# Antibody Fv designs against propanediol utilization protein

The target is propanediol utilization protein, a bacterial protein that may be shown here as a single domain.

Target: MANALTIRIETTGVVRSGNSKAGNEYHMCEAFGHLPGIPYPQRFEYYAAKQNEILPAGHYECDITCRVKDDRLWFEVDPRQARRVASPAAAKAPVQAAS

Starting design, an Fv of VH and VL, each numbered sequentially from its first residue: VH: EVKLEESGGGLVQPGGSMKLSCAASGFTFSEHQMDWVRQSPEKGLEWVAEIDPKERNYAIHYAESVKGRFTVSRDDSKSSVYLQMNSLRAEDTGIYYCSGGTYRYWGQGTLVTVSA VL: QVVLTQSPGIMSASPGEKVTITCSASSSVVLMYWFQQKPGTSPKLWIYSTNKLASGVPARFRGSGSGTSYSLTISRMEAEDAATYYCQQTFYLPYTFGGGTKLEIK

Predicted complex (target, then binder):
């Protein structure tokens, strides 16, 4: 049994896409992470090199990977390992005033 | 000048096997995904398989209709991609295209006919 | 699994007419590819990332759309544009193509 760190994320299906000079697509995909100790979901973007790596809008559980780079801990979420989870039944977080 | 050239097609009986090859030149083959796409009058264009470059760990995906029967592979030193087709069926009949660079480059196709 | 339905299946247009070909997806996708194919030749990438023209494609072509609805538009039909056009999605595995739209010149 592994003691994996996990995060719950919500994806919106909103994507910023572009192309390299070689014609390869890249995608920056909108997600909201539920971070420990932080009461509201935090917006971030994850990278996808292929369209089939873009998570459809929904709720997911992801493993958090950790590595050392330049004497610092780095945490990453790889959506390719995401596990779709049931969404909360029709519940929505209240809309907050613009921060 | 980019060139993709398929070979290995022909007539084969149901249940038979065949290996297609695609030789590429004129682009940095090792940096691009390669795909096999087939075309028939009955089904139109149908994606068959993809194989990613080394930087993406040569990841492979297959169409459900060919999974378990077809094997895609590549040899970056020869700038070539291959499709091993086993347990062939009549519905596999069509023109098989090699495509590269996320569909930017296409070969002329090789005809595969599976007939009793 | 995602079905792409192209409309119309066949159409004709006179030189100078505006042409619109549609591609409807059974599930929302992110981007659409378009291919042009003439008889006896392989498909050519025509439009990628929904709205970007492939190399050598005339500026009279335009791609647009999002979600489940995508289109290819020719602002002024020319004889050389007569061909079959296919849409393709690569958001869901397996990747799927539309059935094609055969565009003829009047």
């Amino acid at each position: 049994m592994a003691n994996a760190l996990t995060i719950r994320i919500e994806t919106t299906g909103v994507v910023r896409s572009g192309n390299s000079k070689a014609g390869n697509e890249y995608h920056m995909c909108e997600a909201f992470g539920h971070l420990p100790g932080i009461p509201y979901p935090q917006r971030f973007e994850y990278y996808a090199a292929k369209q089939n790596e873009i998570l459809p809008a929904g709720h997911y559980e992801c493993d958090i990977t950790c590595r050392v780079k330049d004497d610092r801990l780095w945490f990453e979420v790889d959506p390719r390992q995401a596990r779709r989870v049931a969404s909360p039944a029709a519940a929505k977080a209240p809309v907050q005033a613009a921060s | 000048e980019v060139k993709l050239e398929e070979s290995g097609g022909g007539l084969v009986q149901p249940g038979g096997s065949m290996k297609l090859s695609c030789a590429a030149s004129g682009f940095t083959f090792s940096e691009h995904q390669m795909d096999w796409v087939r075309q028939s009058p009955e089904k139109g264009l149908e994606w068959v398989a993809e194989i990613d470059p080394k930087e993406r760990n040569y990841a492979i995906h297959y169409a459900e209709s060919v999974k378990g029967r077809f094997t895609v592979s590549r040899d970056d030193s020869k700038s070539s991609v291959y499709l091993q087709m086993n347990s062939l069926r009549a519905e596999d009949t069509g023109i098989y295209y090699c495509s590269g660079g996320t569909y930017r480059y296409w070969g002329q196709g090789t005809l595969v006919t599976v007939s009793a | 699994q995602v079905v792409l339905t192209q409309s119309p299946g066949i159409m004709s247009a006179s030189p100078g007419e505006k042409v619109t070909i549609t591609c409807s997806a059974s599930s929302s996708v992110v981007l659409m590819y378009w291919f042009q194919q003439k008889p006896g030749t392989s498909p050519k990438l025509w439009i990628y990332s929904t709205n970007k023209l492939a190399s050598g494609v005339p500026a009279r072509f335009r791609g647009s759309g999002s979600g489940t609805s995508y289109s290819l538009t020719i602002s002024r039909m020319e004889a050389e544009d007569a061909a079959t056009y296919y849409c393709q999605q690569t958001f869901y595995l397996p990747y799927t193509f539309g059935g094609g739209t055969k565009l003829e010149i009047k």

No laboratory measurements went into this page; the structures and the effects on binding are all computational predictions.

## 1. VH position 32 and VL position 33

The variant with H to Y at position 32 of VH and Y to F at position 33 of VL is predicted to bind the target about as well as the reference, which is the starting design. H32 sits in CDR-H1 and makes only slight contact with the target's A22 and N24. Y32 lies against A22 and its side chain hydrogen-bonds to that residue's backbone. In CDR-L1, Y33 hydrogen-bonds to the target's E25; F33 has no hydroxyl, loses that bond and just grazes E25 and Q51. The gain on VH may offset the loss on VL, but the pair can't be separated. The starting design remains the reference.

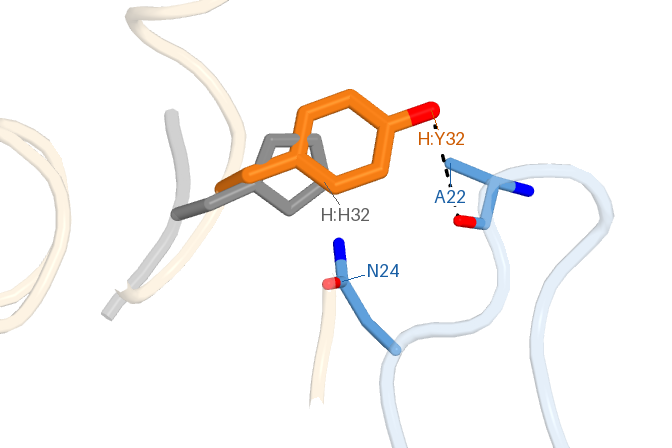
VH H to Y at position 32 near the target's A22 and N24, with the old side chain in gray, the new one in orange and the target's residues in blue. The close-ups each come from a single predicted structure, whose polar contacts are dashed; only those that persist from model to model count as bonds in the text.

## 2. VH position 32

Variant H to S at position 32 of VH, scored against the target: no change in predicted affinity. The smaller S32 keeps only a light touch on the target's N24 and loses the one on A22. Other contacts appear in the model: the backbone of VH E31 hydrogen-bonds to N24, and VH R104 pairs with the target's N19 and, through a salt bridge, with E25. Since H32 contributes little to begin with, trimming it probably costs little. The starting design stays the reference.

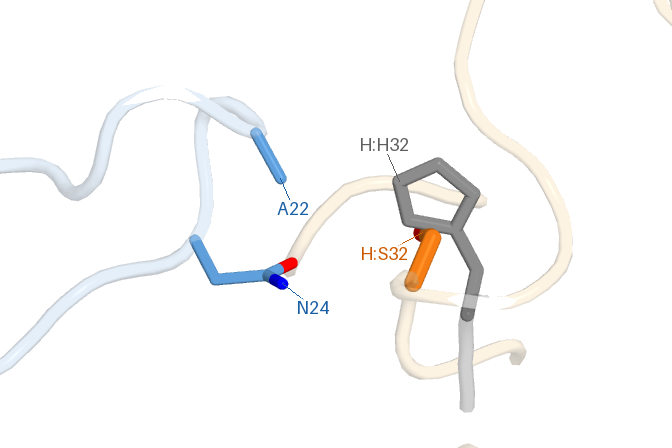
VH H to S at position 32, shown with the target's A22 and N24.

## 3. VL position 95

The Y to T variant at position 95 of VL is expected to lose a great deal of affinity for the target. In the reference, Y95 in CDR-L3 lies against the target's N52 and hydrogen-bonds to it. The variant's binding pose is not predicted reliably, so there are no new contacts to read. Threonine can still hydrogen-bond, but it is much smaller and has no aromatic ring, so the likely loss is the broad contact with N52. The starting design remains the reference.

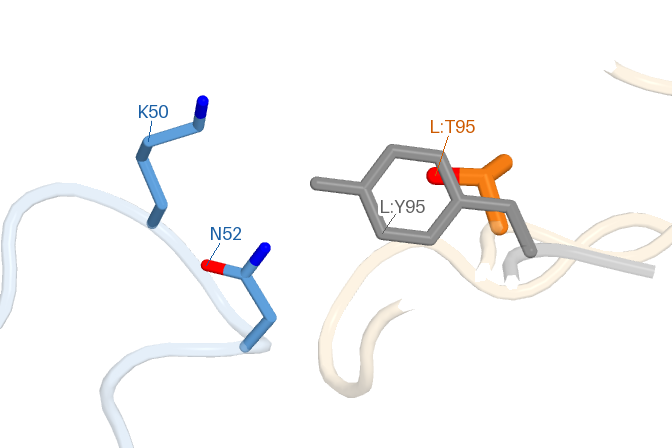
VL Y to T at position 95, the variant laid onto the earlier design's pose, with the target's K50 and N52.

## 4. VH position 102

The T to V variant at position 102 of VH is predicted to bind the target worse than the reference. T102 is in CDR-H3 and has no steady contact with the target in the starting design. V102 comes within reach of the target's E25 but makes little of it. Valine is close to threonine in size but has no hydroxyl, so a plausible reason is that a purely nonpolar side chain suits the surroundings of a charged glutamate poorly. The reference doesn't change.

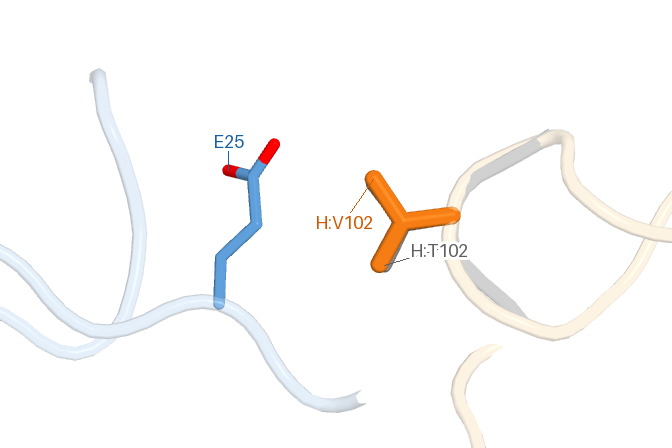
VH T to V at position 102 beside the target's E25, the old binder laid onto the new pose.

## 5. VL positions 33 and 93

Variant Y to L at position 33 and L to S at position 93, both in VL, scored against the target: a loss in predicted affinity. Y33 hydrogen-bonds to the target's E25 from CDR-L1, and L93 lies against the target's N52 from CDR-L3. The first change removes a polar group facing a charged residue; the second shortens a nonpolar side chain. Either could weaken the interface, but the model gives no dependable pose for the variant, and the two were made together, so neither can be blamed alone. The starting design is still the reference.

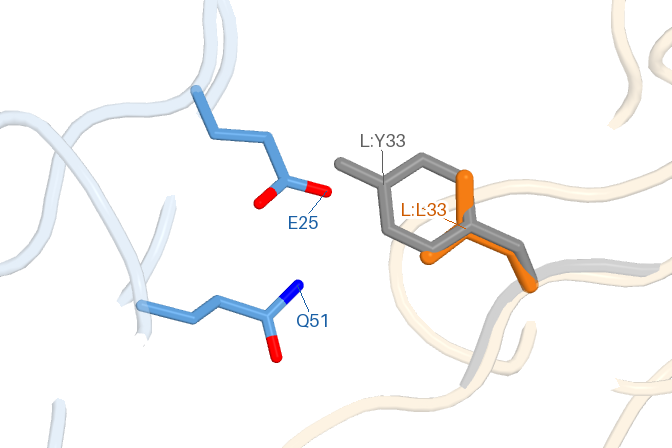
VL Y to L at position 33, the variant laid onto the earlier design's pose, with the target's E25 and Q51.

## 6. VL positions 31 and 49

The variant with L to R at position 31 and S to G at position 49, both in VL, is expected to lose much of its affinity for the target. L31, in CDR-L1, rests on the target's Q51. S49, in CDR-L2, makes only marginal contact with N19 and E25. The modelled pose of the variant is too uncertain to show where R31 goes. Exchanging a nonpolar side chain for a long, charged one is the more drastic change and may be the main cost, though the pair leaves this open. The reference stays as it is.

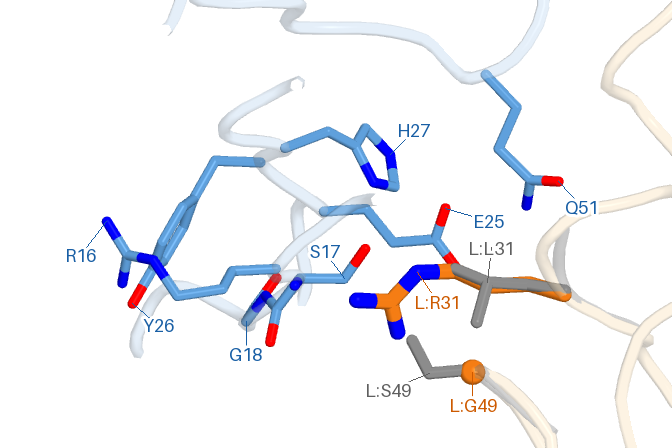
VL L to R at position 31 and S to G at position 49, the variant laid onto the earlier design's pose, with target residues including R16, E25, H27 and Q51.

## 7. VL positions 90 and 91

The variant with T to S at position 90 and F to Y at position 91, both in VL, is predicted to bind the target worse than the reference. Both residues are in CDR-L3. T90 hydrogen-bonds to the target's Q51 and pairs backbone to backbone with N52; S90 only brushes these two residues. Y91 keeps F91's contacts with I54 and P56 and adds N52. Meanwhile VL Y48 comes away from N19 and VL Y95 from N52, while VH H32 settles against N24. The weakened contacts at 90 and 95 may explain the loss, but the two changes can't be told apart. The starting design remains the reference.

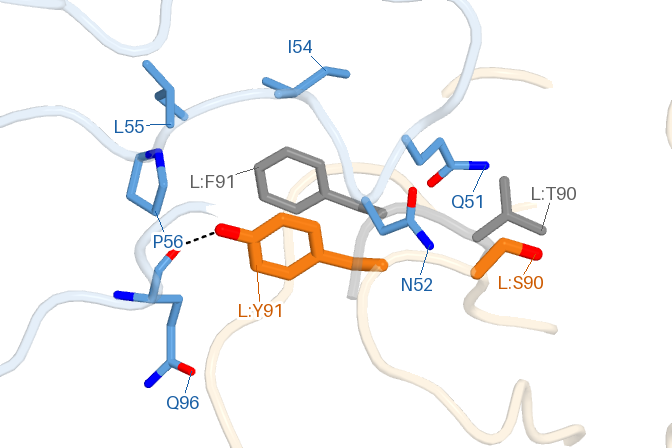
VL T to S at position 90 and F to Y at position 91, with target residues including Q51, N52, I54 and P56.

## 8. VL position 48

Variant Y to Q at position 48 of VL, scored against the target: a gain in predicted affinity. Position 48 is a framework residue close to CDR-L2. Y48 lies against the target's N19, whereas Q48 hydrogen-bonds to both N19 and E25. The amide side chain probably suits these two polar neighbors better than an aromatic ring does. This design becomes the new reference, so Q48 is carried forward.

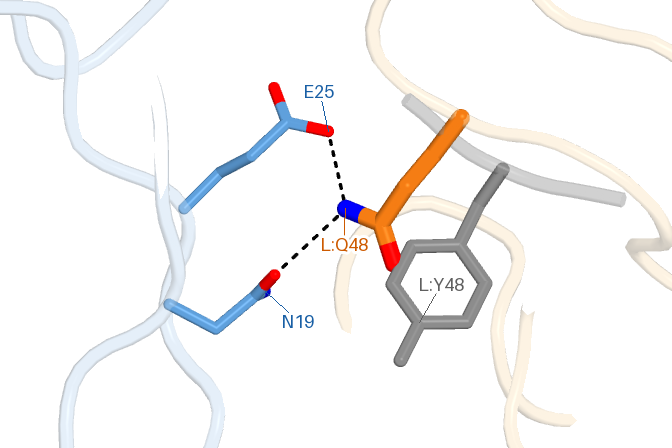
VL Y to Q at position 48, with the target's N19 and E25.

## 9. VH position 32 and VL position 90

The variant with H to R at position 32 of VH and T to Q at position 90 of VL is expected to lose affinity for the target. H32 hydrogen-bonds to the target's N24 in the new reference. R32 keeps that bond and adds one to the backbone of A22. Q90 still hydrogen-bonds to Q51 and now lies against it, but the backbone pairing that T90 makes with N52 is gone. New hydrogen bonds also form from VH Q33 to K50, VH R104 to N19 and VL S49 to E25. The lost pairing with N52 is a possible cause, but with more bonds gained than lost, the contacts don't really explain the result. The Q48 design remains the reference.

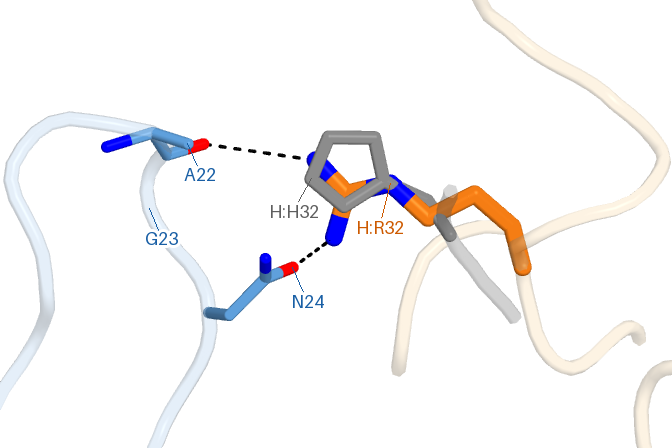
VH H to R at position 32, with the target's A22, G23 and N24.

## 10. VH position 102

The T to Y variant at position 102 of VH is predicted to bind the target worse than the reference. T102 has only slight contact with the target's E25. Y102 lies against E25 more fully, yet the prediction still falls. The bulk of the tyrosine may be hard to fit here, so more contact doesn't by itself mean a better interface. The reference is unchanged.

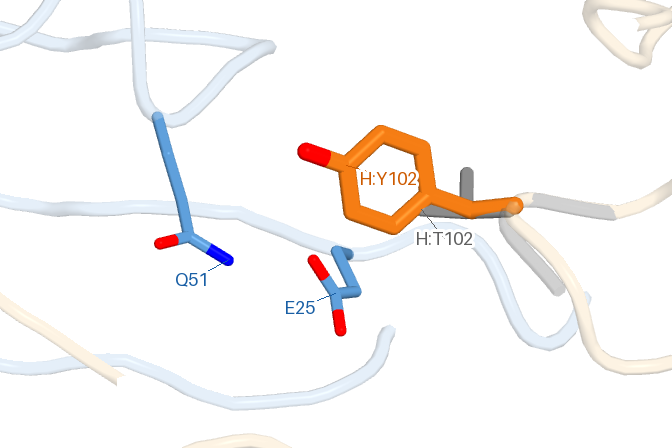
VH T to Y at position 102, with the target's E25 and Q51.

## 11. VL position 91

Variant F to W at position 91 of VL, scored against the target: a large loss in predicted affinity. F91 sits against the target's I54 and P56. W91 keeps both contacts and adds Q51, but two neighbors let go: VL V30 leaves V15, and VL Y95 leaves N52. The larger ring system probably crowds this part of the interface and costs more nearby than it earns itself. The reference stays the same.

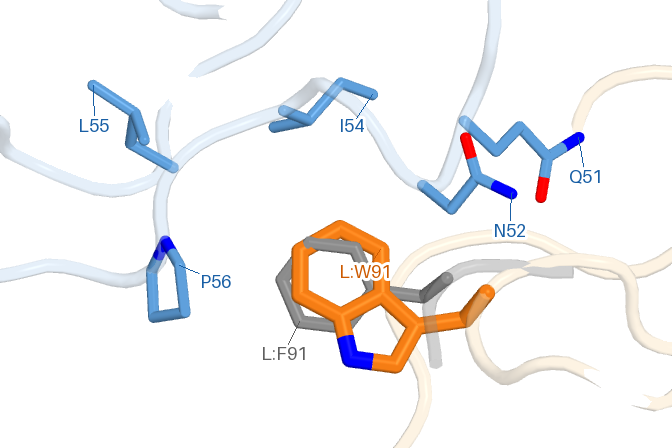
VL F to W at position 91, with target residues including Q51, N52, I54 and P56.

## 12. VH position 31

The E to G variant at position 31 of VH is expected to keep the affinity of the reference. E31 is in CDR-H1 and makes only faint contact with the target's A22 and N24. G31 has no side chain and retains a faint contact with N24. The acidic side chain was probably doing little for binding, so removing it changes little. The Q48 design is still the reference, with E31 in place.

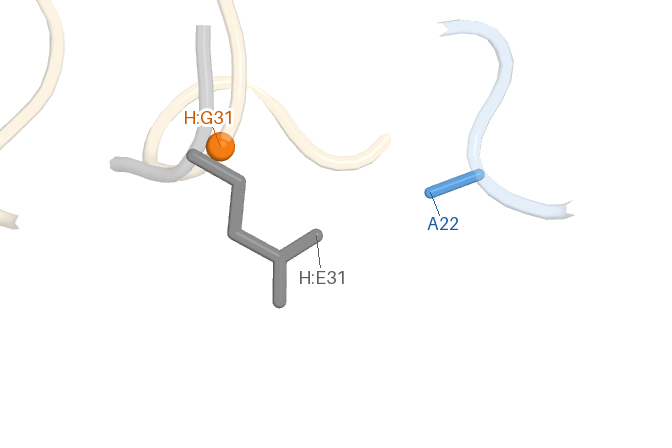
VH E to G at position 31, with the target's A22.

## 13. VL position 31

The L to Y variant at position 31 of VL is predicted to bind the target about as well as the reference. L31 lies against the target's Q51. Y31 keeps that contact, reaches S17 and H27 as well, and hydrogen-bonds to S17. VH R104 gains a hydrogen bond to N24, and VL L93 lies against N52, but VL Q48 loses its bond to E25. That loss may cancel part of the gain. The reference does not change, and L31 stays.

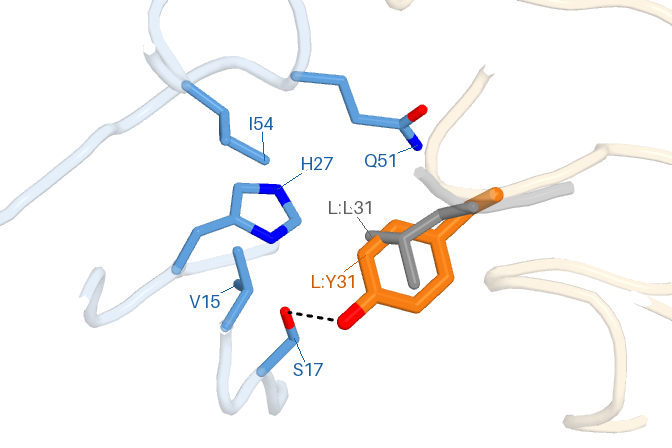
VL L to Y at position 31, with target residues including S17, H27 and Q51.

## 14. VL position 90

Variant T to Y at position 90 of VL, scored against the target: a large loss in predicted affinity. T90 hydrogen-bonds to the target's Q51 and pairs with N52 through the backbone. No trustworthy pose is predicted for Y90, so its contacts are unknown. Tyrosine is far larger than threonine, and the likely problem is a lack of room where T90 fits closely. The reference is unchanged.

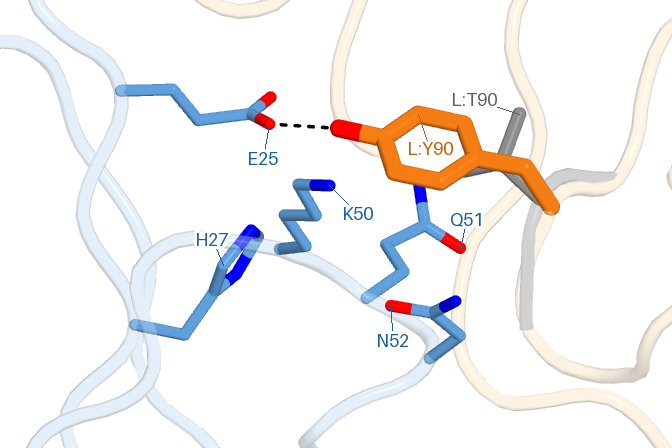
VL T to Y at position 90, with target residues including K50, Q51 and N52.

## 15. VH position 101 and VL position 31

The variant with G to I at position 101 of VH and L to Y at position 31 of VL is expected to gain affinity for the target. G101, in CDR-H3, has no steady contact with the target; I101 lies against G23. Y31 again hydrogen-bonds to S17 and touches S17, H27 and Q51, now with V15 too. VL L93 gains contact with N52, while VL V30 leaves V15 and VL Q48 loses its bond to E25. Since L to Y at position 31 alone is predicted to be neutral, the nonpolar contact from I101 probably matters, alone or in combination. Both changes are carried forward in the new reference.

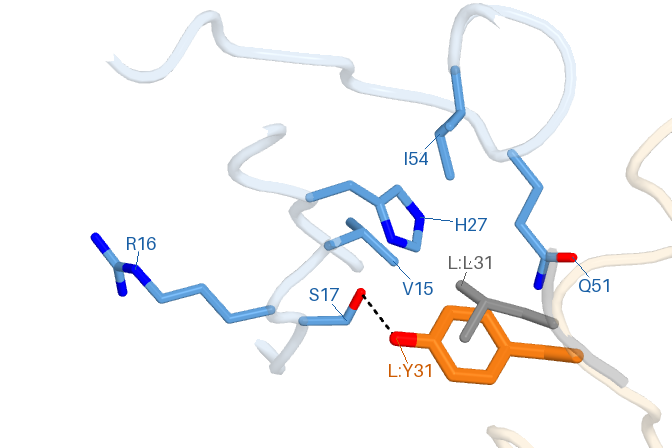
VL L to Y at position 31, with target residues including V15, S17, H27 and Q51.

## 16. VH position 102 and VL position 92

The variant with T to S at position 102 of VH and Y to G at position 92 of VL is predicted to bind the target better than the reference. T102 lies against the target's E25, whereas the S102 side chain hydrogen-bonds to E25's backbone. Y92, in CDR-L3, has no steady contact with the target, and neither does G92. Elsewhere, VL Q48 regains its bond to E25 and VL V30 meets I54, though VL Y31 leaves V15. The small, polar S102 offers the clearer explanation, but the shared trial can't rule out a part for G92. Both changes enter the new reference.

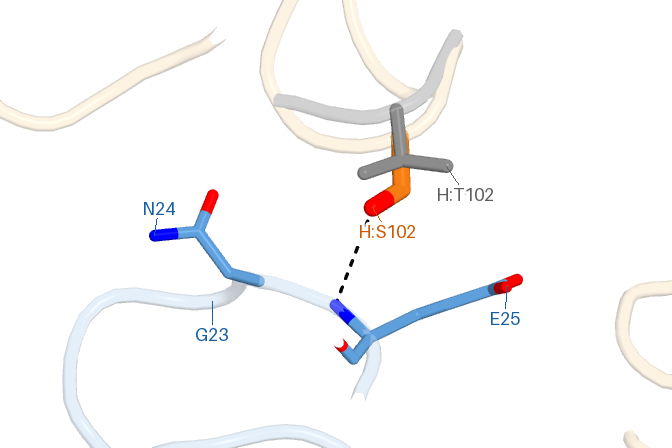
VH T to S at position 102, with the target's G23, N24 and E25.

## 17. VH position 56 and VL position 90

Variant R to Q at position 56 of VH and T to W at position 90 of VL, scored against the target: a large loss in predicted affinity. R56, in CDR-H2, forms a salt bridge with the target's E53 and lies against A49, despite sitting near the like-charged K50 and R80. T90 makes its usual bonds to Q51 and N52. The variant has no reliable modelled pose. Losing a charge that pairs with E53 and forcing a bulky ring in at position 90 could both hurt, and their shares are unknown. The reference stands.

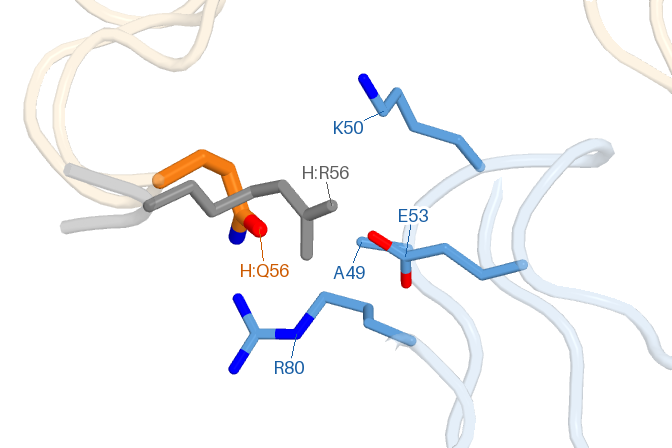
VH R to Q at position 56, with the target's A49, K50, E53 and R80.

## Final design

The best design is the one from trial 16. It carries Y to Q at 48, L to Y at 31 and Y to G at 92 in VL, and G to I at 101 and T to S at 102 in VH. It is predicted to bind much better than the starting design, with moderate confidence in its modelled interface.

Final design: VH: EVKLEESGGGLVQPGGSMKLSCAASGFTFSEHQMDWVRQSPEKGLEWVAEIDPKERNYAIHYAESVKGRFTVSRDDSKSSVYLQMNSLRAEDTGIYYCSGISYRYWGQGTLVTVSA VL: QVVLTQSPGIMSASPGEKVTITCSASSSVVYMYWFQQKPGTSPKLWIQSTNKLASGVPARFRGSGSGTSYSLTISRMEAEDAATYYCQQTFGLPYTFGGGTKLEIK

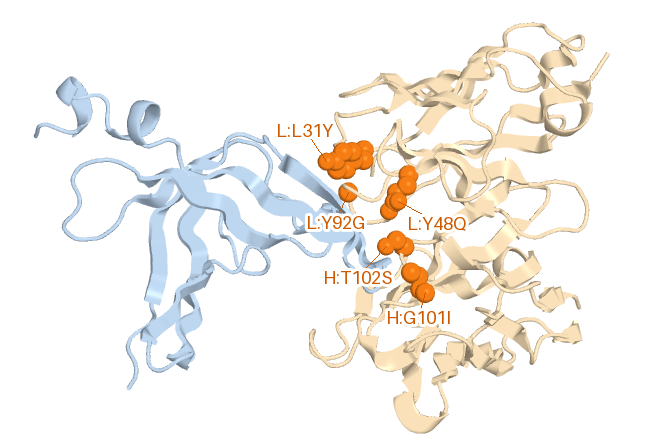
The whole final complex, with the target in pale blue, the binder in pale orange and the side chains that differ from the start as orange spheres.

## What this target wants from a binder

The predictions favor a VL that holds the target's 51 to 56 stretch closely. Position 90 wants threonine: every replacement tried (S, Q, Y, W) comes out worse, though only Y was tested alone. Position 91 favors phenylalanine over the larger tryptophan, and position 95 favors tyrosine over threonine. Position 48 suits glutamine, which can bond to N19 and E25. Position 31 accepts leucine or tyrosine, while arginine appears only in a failing pair. At position 33, F and L were each tested only in pairs, so the value of the tyrosine is unsettled.

On VH, position 102 favors a small polar residue: valine and tyrosine both lose, while serine gains alongside a second change. Isoleucine at 101 looks helpful against G23, though it was never tested alone. E50 and D52 form salt bridges with K50, and R56 forms one with E53. They are sensible to keep, but E50 and D52 were never varied and R56 only in a pair. Positions 31 and 32 look tolerant of small changes.

What to avoid, on these predictions, is bulk at VL 90 and 91, and either bulk or a purely nonpolar side chain at VH 102. Extra contacts at one residue are no guarantee of a gain when its neighbors lose theirs.